A nanobody against an Lrp/AsnC family transcriptional regulator

The surface covered by this nanobody consists mostly of β-strands, with one short loop, and mixes hydrophobic side chains with charged ones and accessible backbone. It belongs to an Lrp/AsnC family transcriptional regulator from an unclassified Nitrososphaerota organism. All structures and binding effects described here are computed, and none has been measured.

Target, possibly one domain of the protein: MPYLLWCRVGVMPTAFVLVKCEQGTEERIIQDLNRSDSIREVQPTIGHYDLIAKITSPSTEHINDIIEEIQRDDKVHLAQVLLRMNQIVEAT

Starting nanobody: QVQLQESGGGLVQAGGSLRLSCVASGRTADIDAYVWFRQAPGKERKFVAAIVGTDEIYAESVKGRFTISRDNAKNTVHLQMNSLKPEDTAVYYCHSRDSSTGEDYWGKGTQVTVSS

The two are predicted to dock like this:
């Protein structure tokens, strides 16, 4: 196998974050979040919260920074971690 | 240490119903949230539903079809799945959050297959 590219398997911190936002701003906030490479998925939710965002990043500190950035939006009332996990990803 | 065990999966025709269960055992006193995820072949795990305290949260894709509930006396969470579609075919995973340690726990999954 002379050209097998070695794929380094990495473990990347991941957080699922629940977001409560001002009514009517959900679609704009989803669009803003989808511009970030670290936001793997954003979807609307039903219930006490309006959105759930999946954040994957090389470090827990970077995930915390992203959560703080989400909270800086003046239409975001709360961003709260639902759970954290490690996701296995291929190295590039 | 918390152990999670899912059950109730199986094969069902579209339009049918299944009820999944997840039993937590071990040090369960500080679990404050249960979450259901699902993973279709070749896809990433996707959020389905959560119960945080008494607050129920659902993915929009399961709105009105799925209901999450918990039975604290039995340390069990359920996912009632109605009006099932082939797109609901996946392995369903239970996950819990320990509020005192911030640790997360996983079940091994239960297969749900919805035939058209």
């Amino acid at each position: 196998m002379p050209y097998l590219l070695w794929c380094r398997v990495g473990v990347m911190p991941t957080a699922f974050v629940l977001v409560k936002c001002e009514q009517g701003t959900e679609e704009r906030i989803i669009q803003d979040l989808n511009r970030s490479d670290s936001i793997r998925e954003v979807q609307p939710t039903i219930g006490h919260y309006d959105l759930i965002a999946k954040i994957t990043s090389p470090s827990t500190e970077h995930i915390n920074d992203i959560i703080e950035e989400i909270q800086r939006d003046d239409k975001v009332h709360l961003a709260q971690v639902l759970l954290r996990m490690n996701q296995i990803v291929e190295a590039t | 240490q918390v152990q999670l065990q899912e059950s109730g999966g199986g094969l069902v025709q579209a339009g049918g119903s299944l009820r999944l269960s997840c039993v937590a055992s071990g040090r369960t006193a500080d679990i404050d949230a249960y979450v259901w995820f699902r993973q279709a072949p070749g896809k990433e795990r996707k959020f389905v539903a959560a119960i945080v305290g008494t607050d129920e949260i659902y993915a929009e894709s399961v709105k009105g079809r799925f209901t999450i509930s918990r039975d604290n006396a039995k340390n069990t969470v359920h996912l009632q799945m109605n009006s099932l579609k082939p797109e609901d075919t996946a392995v369903y995973y239970c996950h819990s959050r320990d509020s005192s340690t911030g640790e997360d726990y996983w079940g091994k999954g239960t297969q749900v297959t919805v035939s058209s």

Numbering is sequential along each chain, without an antibody numbering scheme, and residues are the nanobody's unless assigned to the target. At the start, CDR2 lies along target residues 44 to 49, while CDR1, CDR3 and the framework gather around target Leu82 and Leu83. Framework Glu44 forms salt bridges with target Arg40 and Lys54, and Lys46 forms one with target Glu41. Each mutant is made from, and compared with, the parent sequence, meaning the best design so far.

Mutant 1. Ile57Leu and Ala59Gly alter CDR2, where Ile57 packs against target Leu18, Thr45 and Tyr49, and Ala59 grazes target Gln43 and Pro44. Computed binding goes down sharply, and no reliable complex is predicted. Leucine moves the side-chain branch away from the backbone and glycine adds flexibility, so either could unsettle this segment.

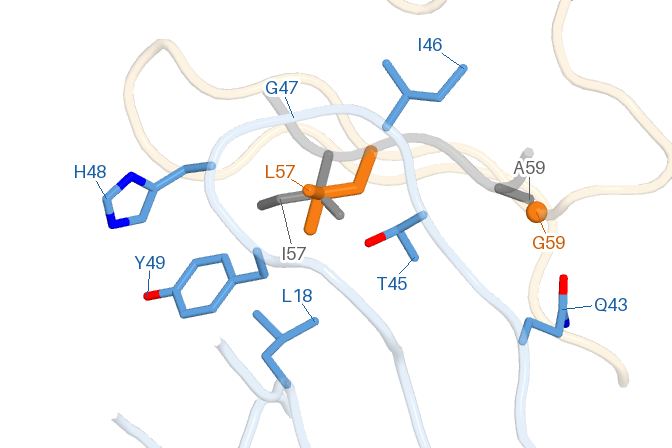
Ile57Leu and Ala59Gly near target Leu18, Gln43, Thr45 and Tyr49, with old side chains in gray, new ones in orange and target residues in blue. Dashes in these pictures mark polar contacts in a single prediction; the discussion ignores those that don't recur across predictions.

Mutant 2. Ala50Tyr, Asp55Gln, Ile57Tyr and Tyr58Val are combined. Ala50 rests on target Leu82, Asp55 on target His48 and Ile57 on its three partners, while Tyr58 hydrogen-bonds, backbone to backbone, with target Ile46. The result is a large drop in computed binding. The nanobody again has no dependable placement, perhaps because two tyrosines crowd sites that held smaller residues.

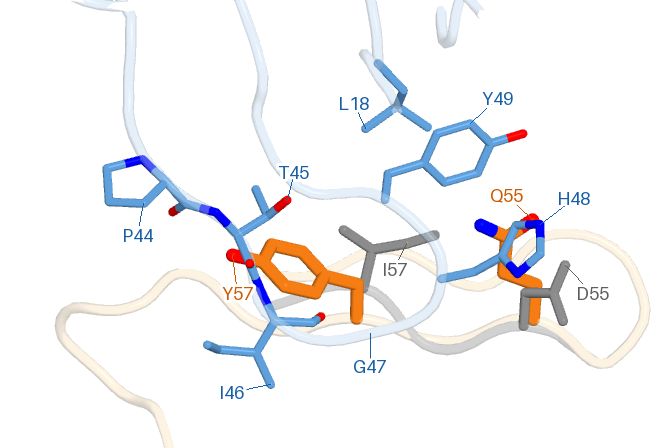
Ile57Tyr and Asp55Gln, overlaid on the parent's pose, near target Leu18, Thr45, His48 and Tyr49.

Mutant 3. Val52Lys replaces a residue just reaching target Leu82, and Asp55Asn neutralizes the one lying on target His48. Computed binding goes down. Asn55 keeps its contact and Lys52 only brushes target Gln80 and Leu82, but Arg97 loses its hydrogen bonds to the backbone of target Val81 and Leu82. A charged lysine may be a poor neighbor for the leucine, though the lost acid could also matter.

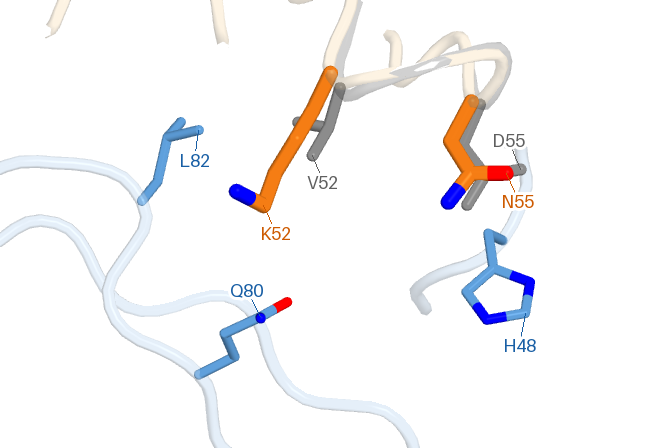
Asp55Asn and Val52Lys beside target His48, Gln80 and Leu82.

Mutant 4. Ala33Ile enlarges a CDR1 residue that hardly meets target Leu82, and Tyr58Thr shrinks the backbone partner of target Ile46. Computed binding goes up, and both mutations enter the parent sequence. Ile33 now packs on the leucine, and Thr58 preserves the backbone bond. Better hydrophobic cover and threonine's preference for extended backbone could both contribute. Arg97 loses its hydrogen bonds here too, so they appear dispensable.

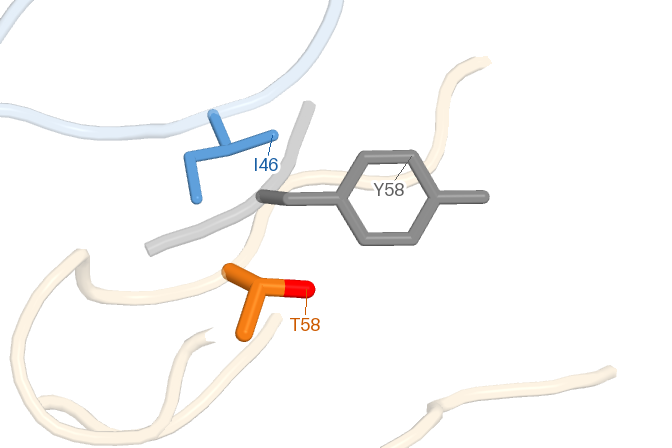
Tyr58Thr next to target Ile46.

Mutant 5. Thr58Tyr restores the aromatic ring at the backbone bond to target Ile46, while Arg97Thr shortens a CDR3 residue now skimming target residues 81 to 84. Here computed binding goes down. The backbone bond survives, and Thr97 lightly touches target Leu82 and Leu83. These contacts do not reveal which mutation is responsible.

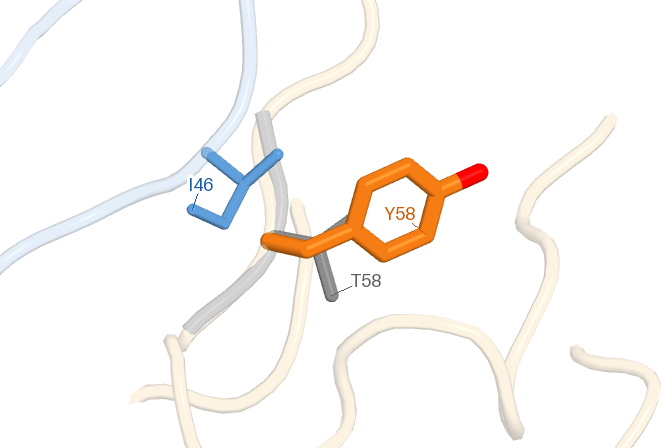
Thr58Tyr next to target Ile46.

Mutant 6. Glu56Asn changes a residue at the fringe of target Ile46, Gly47 and His48, and Ile57Met changes its neighbor, seated on target Leu18, Thr45 and Tyr49. Computed binding goes down steeply, leaving no trustworthy model of the complex. Methionine is hydrophobic but flexible and unbranched, which suggests that position 57 depends on shape too.

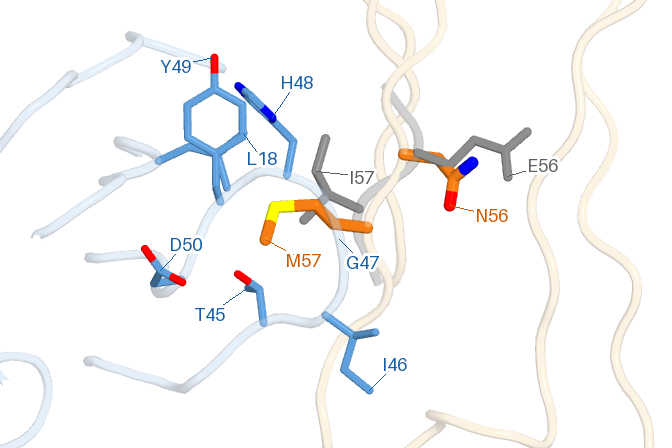
Ile57Met and Glu56Asn, overlaid on the parent's pose, near target Leu18 and residues 45 to 50.

Mutant 7. Glu56Gln removes the charge at the edge of the target loop, and Ile57Phe places a ring where isoleucine meets target Leu18, Thr45 and Tyr49. With this pair, computed binding goes far down and the docking is uncertain. Glutamine is nearly the shape of glutamate, making the rigid ring the likelier cause.

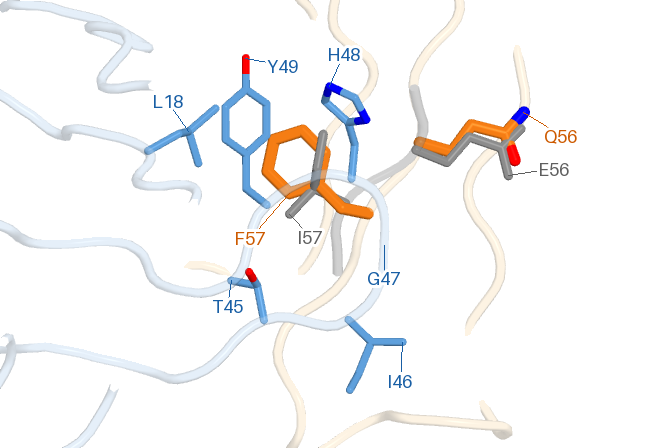
Ile57Phe and Glu56Gln near target Leu18 and residues 45 to 49.

Mutant 8. Ile57Phe, at the same three-residue patch, is paired with His95Glu, which replaces a CDR3 ring packed on target Leu83. Computed binding goes down heavily, again without a credible pose. The shared phenylalanine is suspect, although a carboxylate would also suit the leucine poorly.

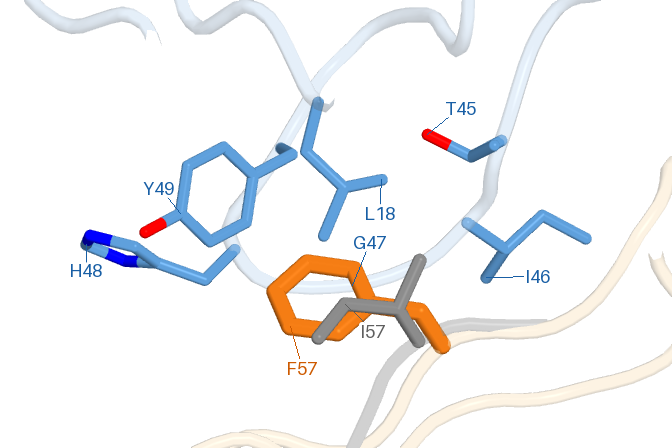
Ile57Phe, overlaid on the parent's pose, near target Leu18, Thr45 and Tyr49.

Mutant 9. Glu56Gln accompanies Thr58Trp, His95Trp and Asp104Trp. Glu56 borders the target loop, Thr58 bonds to target Ile46, and His95 and Asp104 both lean on target Leu83. Computed binding goes down by a wide margin. Gln56 stays peripheral, and Trp58 packs on target Ile46 but loses the backbone bond. Trp95 reaches target Leu83, Met85 and Ile88, and Trp104 covers target Leu82 and Leu83, while framework Trp106 leaves target Met85. The big rings seem to gain contacts at the expense of existing ones.

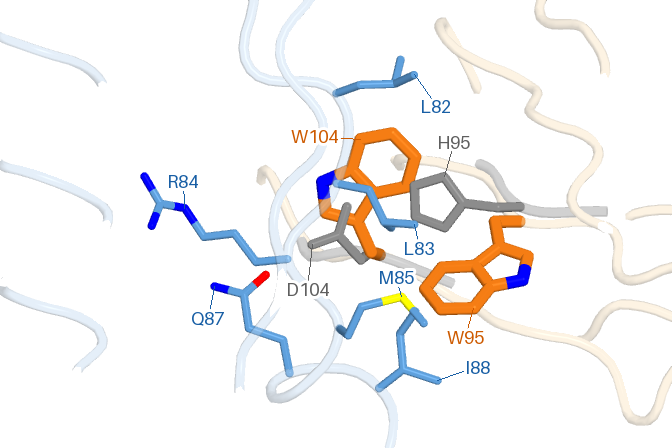
Asp104Trp and His95Trp near target Leu82, Leu83, Met85 and Ile88.

Mutant 10. Ala59Phe enlarges the residue grazing target Gln43 and Pro44, and Asp104Val replaces the acid against target Leu83. Computed binding goes down markedly. Phe59 spreads over target Glu41, Gln43 and Ile52, whereas Val104 makes no lasting contact. The ring may be too large, or the loss at 104 may outweigh its packing.

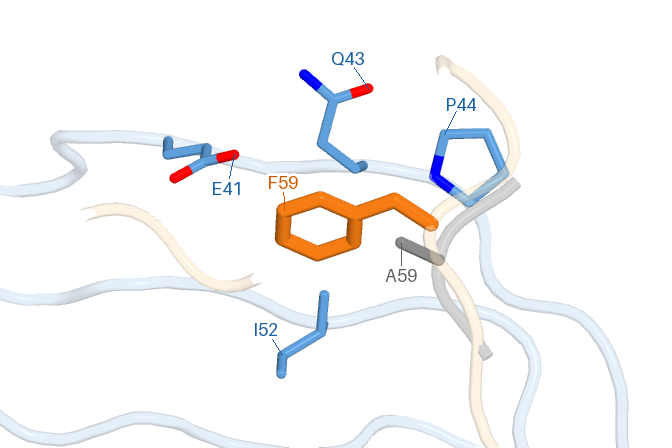
Ala59Phe near target Glu41, Gln43, Pro44 and Ile52.

Mutant 11. Arg97Thr and Ser99Ala alter CDR3, where Arg97 skims target residues 81 to 84 and Ser99 has no persistent partner. This time computed binding goes up, and the parent sequence takes both. Thr97 only brushes target Leu82, and Ala99 remains out of contact. Elsewhere, Glu44 now packs on target Arg40, and Phe47 gains a backbone hydrogen bond to target Glu41. The benefit appears indirect, and it points to Tyr58 as the likelier liability in mutant 5.

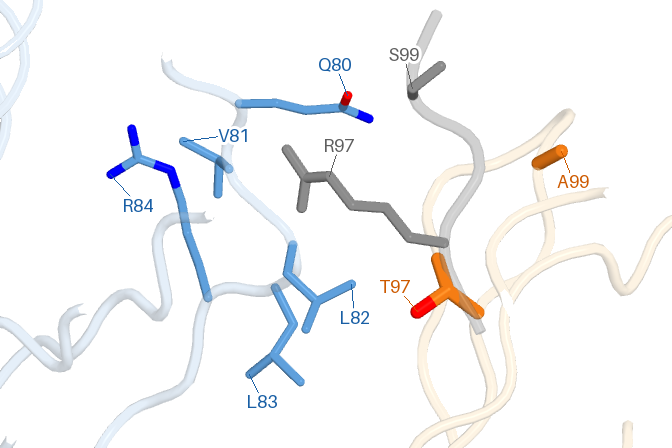
Arg97Thr and Ser99Ala with target residues 80 to 84.

Mutant 12. Thr58Pro changes the backbone partner of target Ile46, and Asp104Gln lengthens a residue now just touching target Arg84. Computed binding goes down substantially. Pro58 retains a backbone bond and packs on the isoleucine, Gln104 grazes target Leu83 and Arg84, and Glu44 loses its packing on target Arg40. Proline's constrained backbone might shift the fit, but the contacts hardly explain so large an effect.

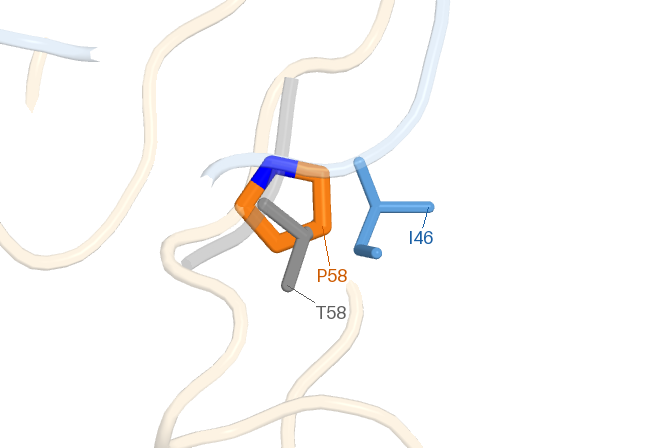
Thr58Pro next to target Ile46.

Mutant 13. Val35Leu and His95Tyr enlarge residues packed on target Leu82 and Leu83, respectively. For this mutant, computed binding goes down a long way. Leu35 reaches both leucines and Tyr95 keeps target Leu83, but Phe47 no longer packs on target Leu82, nor Glu44 on target Arg40. The added bulk probably displaces framework contacts.

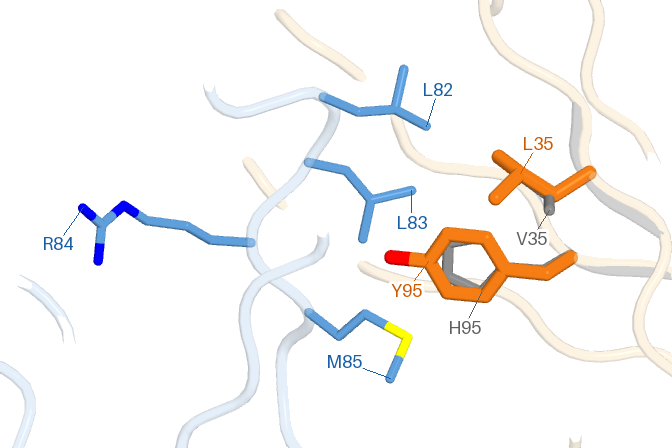
His95Tyr and Val35Leu near target residues 82 to 85, with the parent overlaid on the mutant's pose.

Mutant 14. Ile33Tyr, Val52Met, Ile57Tyr and Ala59Met all add volume. Ile33 and Val52 lightly touch target Leu82, Ile57 sits on target Leu18, Thr45 and Tyr49, and Ala59 skirts target residues 43 to 45. Computed binding goes down drastically. No convincing complex emerges, as with every earlier replacement of Ile57, though any of the four could contribute.

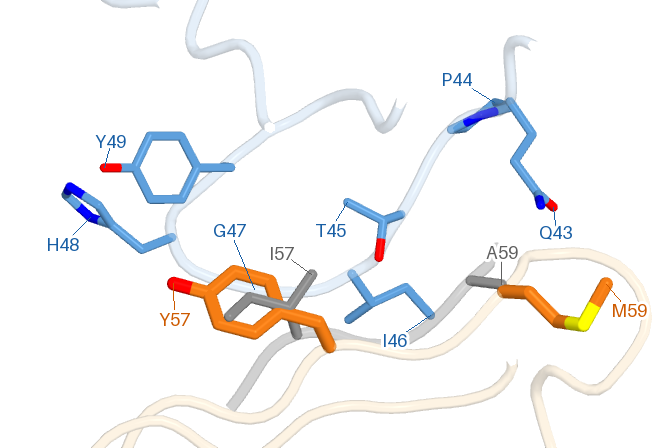
Ile57Tyr and Ala59Met along target residues 43 to 49.

Mutant 15. Ile33Ala and Thr58Tyr restore the starting residues beside target Leu82 and at the backbone bond to target Ile46. On reversion, computed binding goes down strongly. Tyr58 keeps the bond, but Ala33 is out of steady contact. Glu44, Arg45 and Lys46 also lose contacts with target Arg40, Lys54 and Glu41, respectively, suggesting that the whole nanobody sits differently.

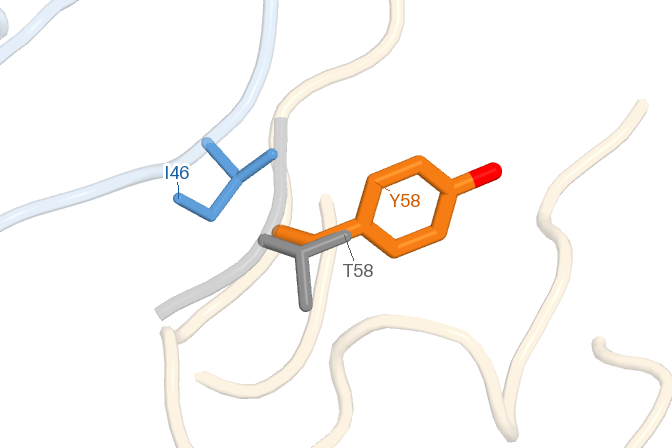
Thr58Tyr beside target Ile46.

Mutant 16. Ile33Ser and Val52Ile change two light contacts with target Leu82, Thr58Tyr the partner of target Ile46, and Asp104Asn the acid near target Arg84. Computed binding goes down. Ile52 packs on the leucine, Asn104 hydrogen-bonds to the backbone of target Arg84, and Tyr58 keeps its bond. Ser33 loses contact, however, and framework Glu44, Phe47 and Glu60 each give up an interaction, which may outweigh the gains.

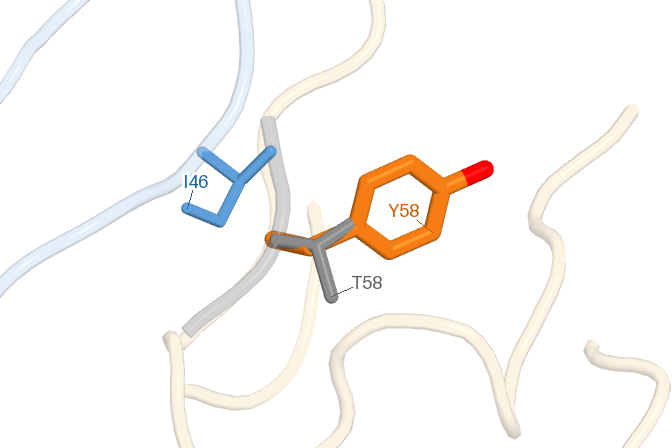
Thr58Tyr alongside target Ile46.

Mutant 17. Val52Ile, at the edge of target Leu82, and Thr58Tyr, at the bond to target Ile46, now appear by themselves. Computed binding goes down severely. Ile52 again packs and Tyr58 again bonds, but Glu44 loses its packing on target Arg40 and Phe47 its bond to target Glu41. Tyr58 is the recurring suspect, and the milder decline of mutant 16 suggests that Ser33 or Asn104 compensates in part.

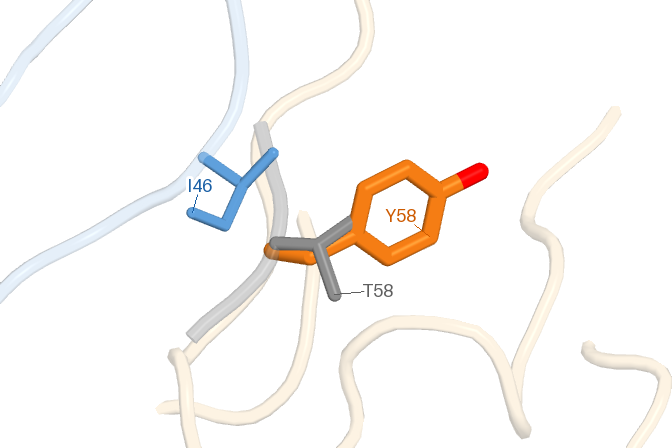
Thr58Tyr with target Ile46.

Mutant 18. Asp55Tyr and Thr58Trp put aromatic rings at the contact with target His48 and the backbone bond to target Ile46. Computed binding goes down greatly. Both interactions persist, and Trp58 adds packing on the isoleucine, yet the same framework contacts disappear as in mutant 15. A large ring at 58 may disturb the fit at a distance.

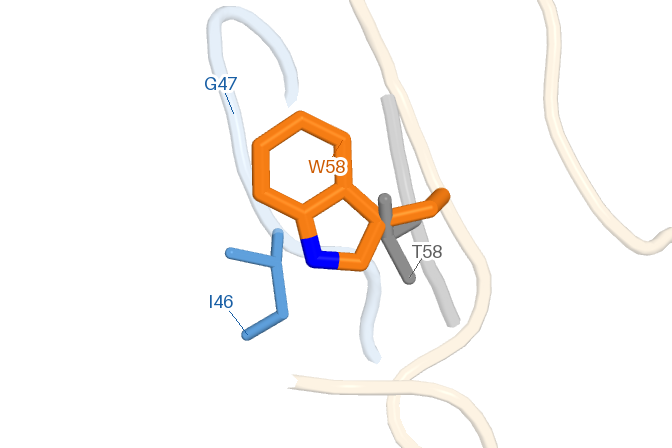
Thr58Trp near target Ile46 and Gly47.

Mutant 19. Val52Ile, Glu56Pro, Ala59Ile and Asp104Asn change four marginal contacts: with target Leu82, residues 46 to 48, residues 43 to 45 and Arg84, respectively. Computed binding goes up, and all four are retained. Ile52 packs on target Leu82, Ile59 packs on target Gln43, and Asn104 hydrogen-bonds to the backbone of target Arg84. Pro56 remains peripheral and may stiffen CDR2. Together these changes seem to outweigh the packing lost by Val35 on target Leu82 and Glu44 on target Arg40, though their shares cannot be separated.

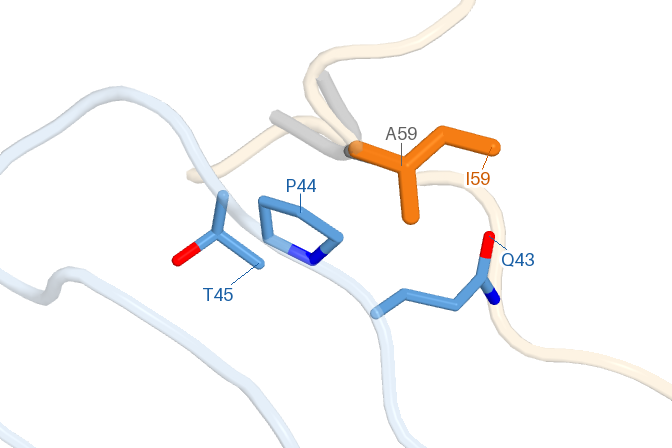
Ala59Ile near target Gln43, Pro44 and Thr45.

Mutant 19 is the best design overall, with a confidently modelled interface and predicted binding far above that of the start. It carries Ala33Ile, Val52Ile, Glu56Pro, Tyr58Thr, Ala59Ile, Arg97Thr, Ser99Ala and Asp104Asn.

Final nanobody: QVQLQESGGGLVQAGGSLRLSCVASGRTADIDIYVWFRQAPGKERKFVAAIIGTDPITIESVKGRFTISRDNAKNTVHLQMNSLKPEDTAVYYCHSTDASTGENYWGKGTQVTVSS

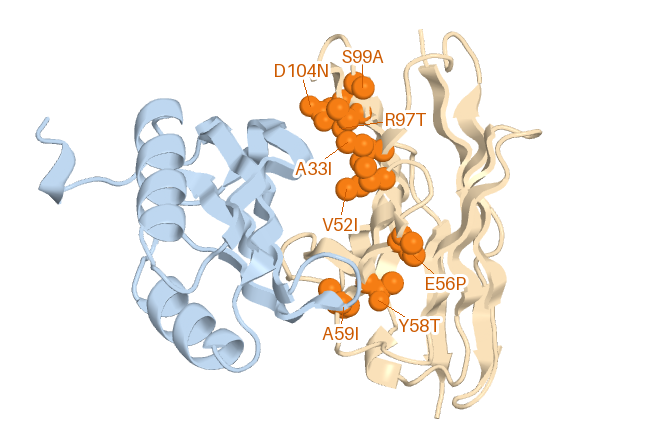
The final complex, with the target in pale blue, the nanobody in pale orange and side chains that differ from the start as orange spheres.

Against this target, the predictions favor a CDR2 that bonds to the backbone and fits closely with branched side chains. Isoleucine at 57 meets target Leu18, Thr45 and Tyr49, and no mutant replacing it yields a reliable complex. Threonine is favored at 58, whose backbone pairs with target Ile46, while Glu60 pairs with target Pro44. Asp55 covers target His48, and position 59 accommodates isoleucine against target Gln43.

Around target Phe16, Leu82 and Leu83, the predictions favor hydrophobic cover from Ile33, Ile52, Phe37 and Phe47, with histidine kept at 95. A short polar asparagine at 104 can bond to the backbone of target Arg84. The framework supplies the Glu44 salt bridges to target Arg40 and Lys54, backbone bonds from Arg45 and Phe47, and Trp106 against target Met85.

The predictions disfavor replacing Ile57, putting aromatic rings or proline at 58, putting lysine at 52, and enlarging 35 and 95, although each was tested only alongside other mutations. New packing often fails to raise computed binding when the framework loses contacts elsewhere.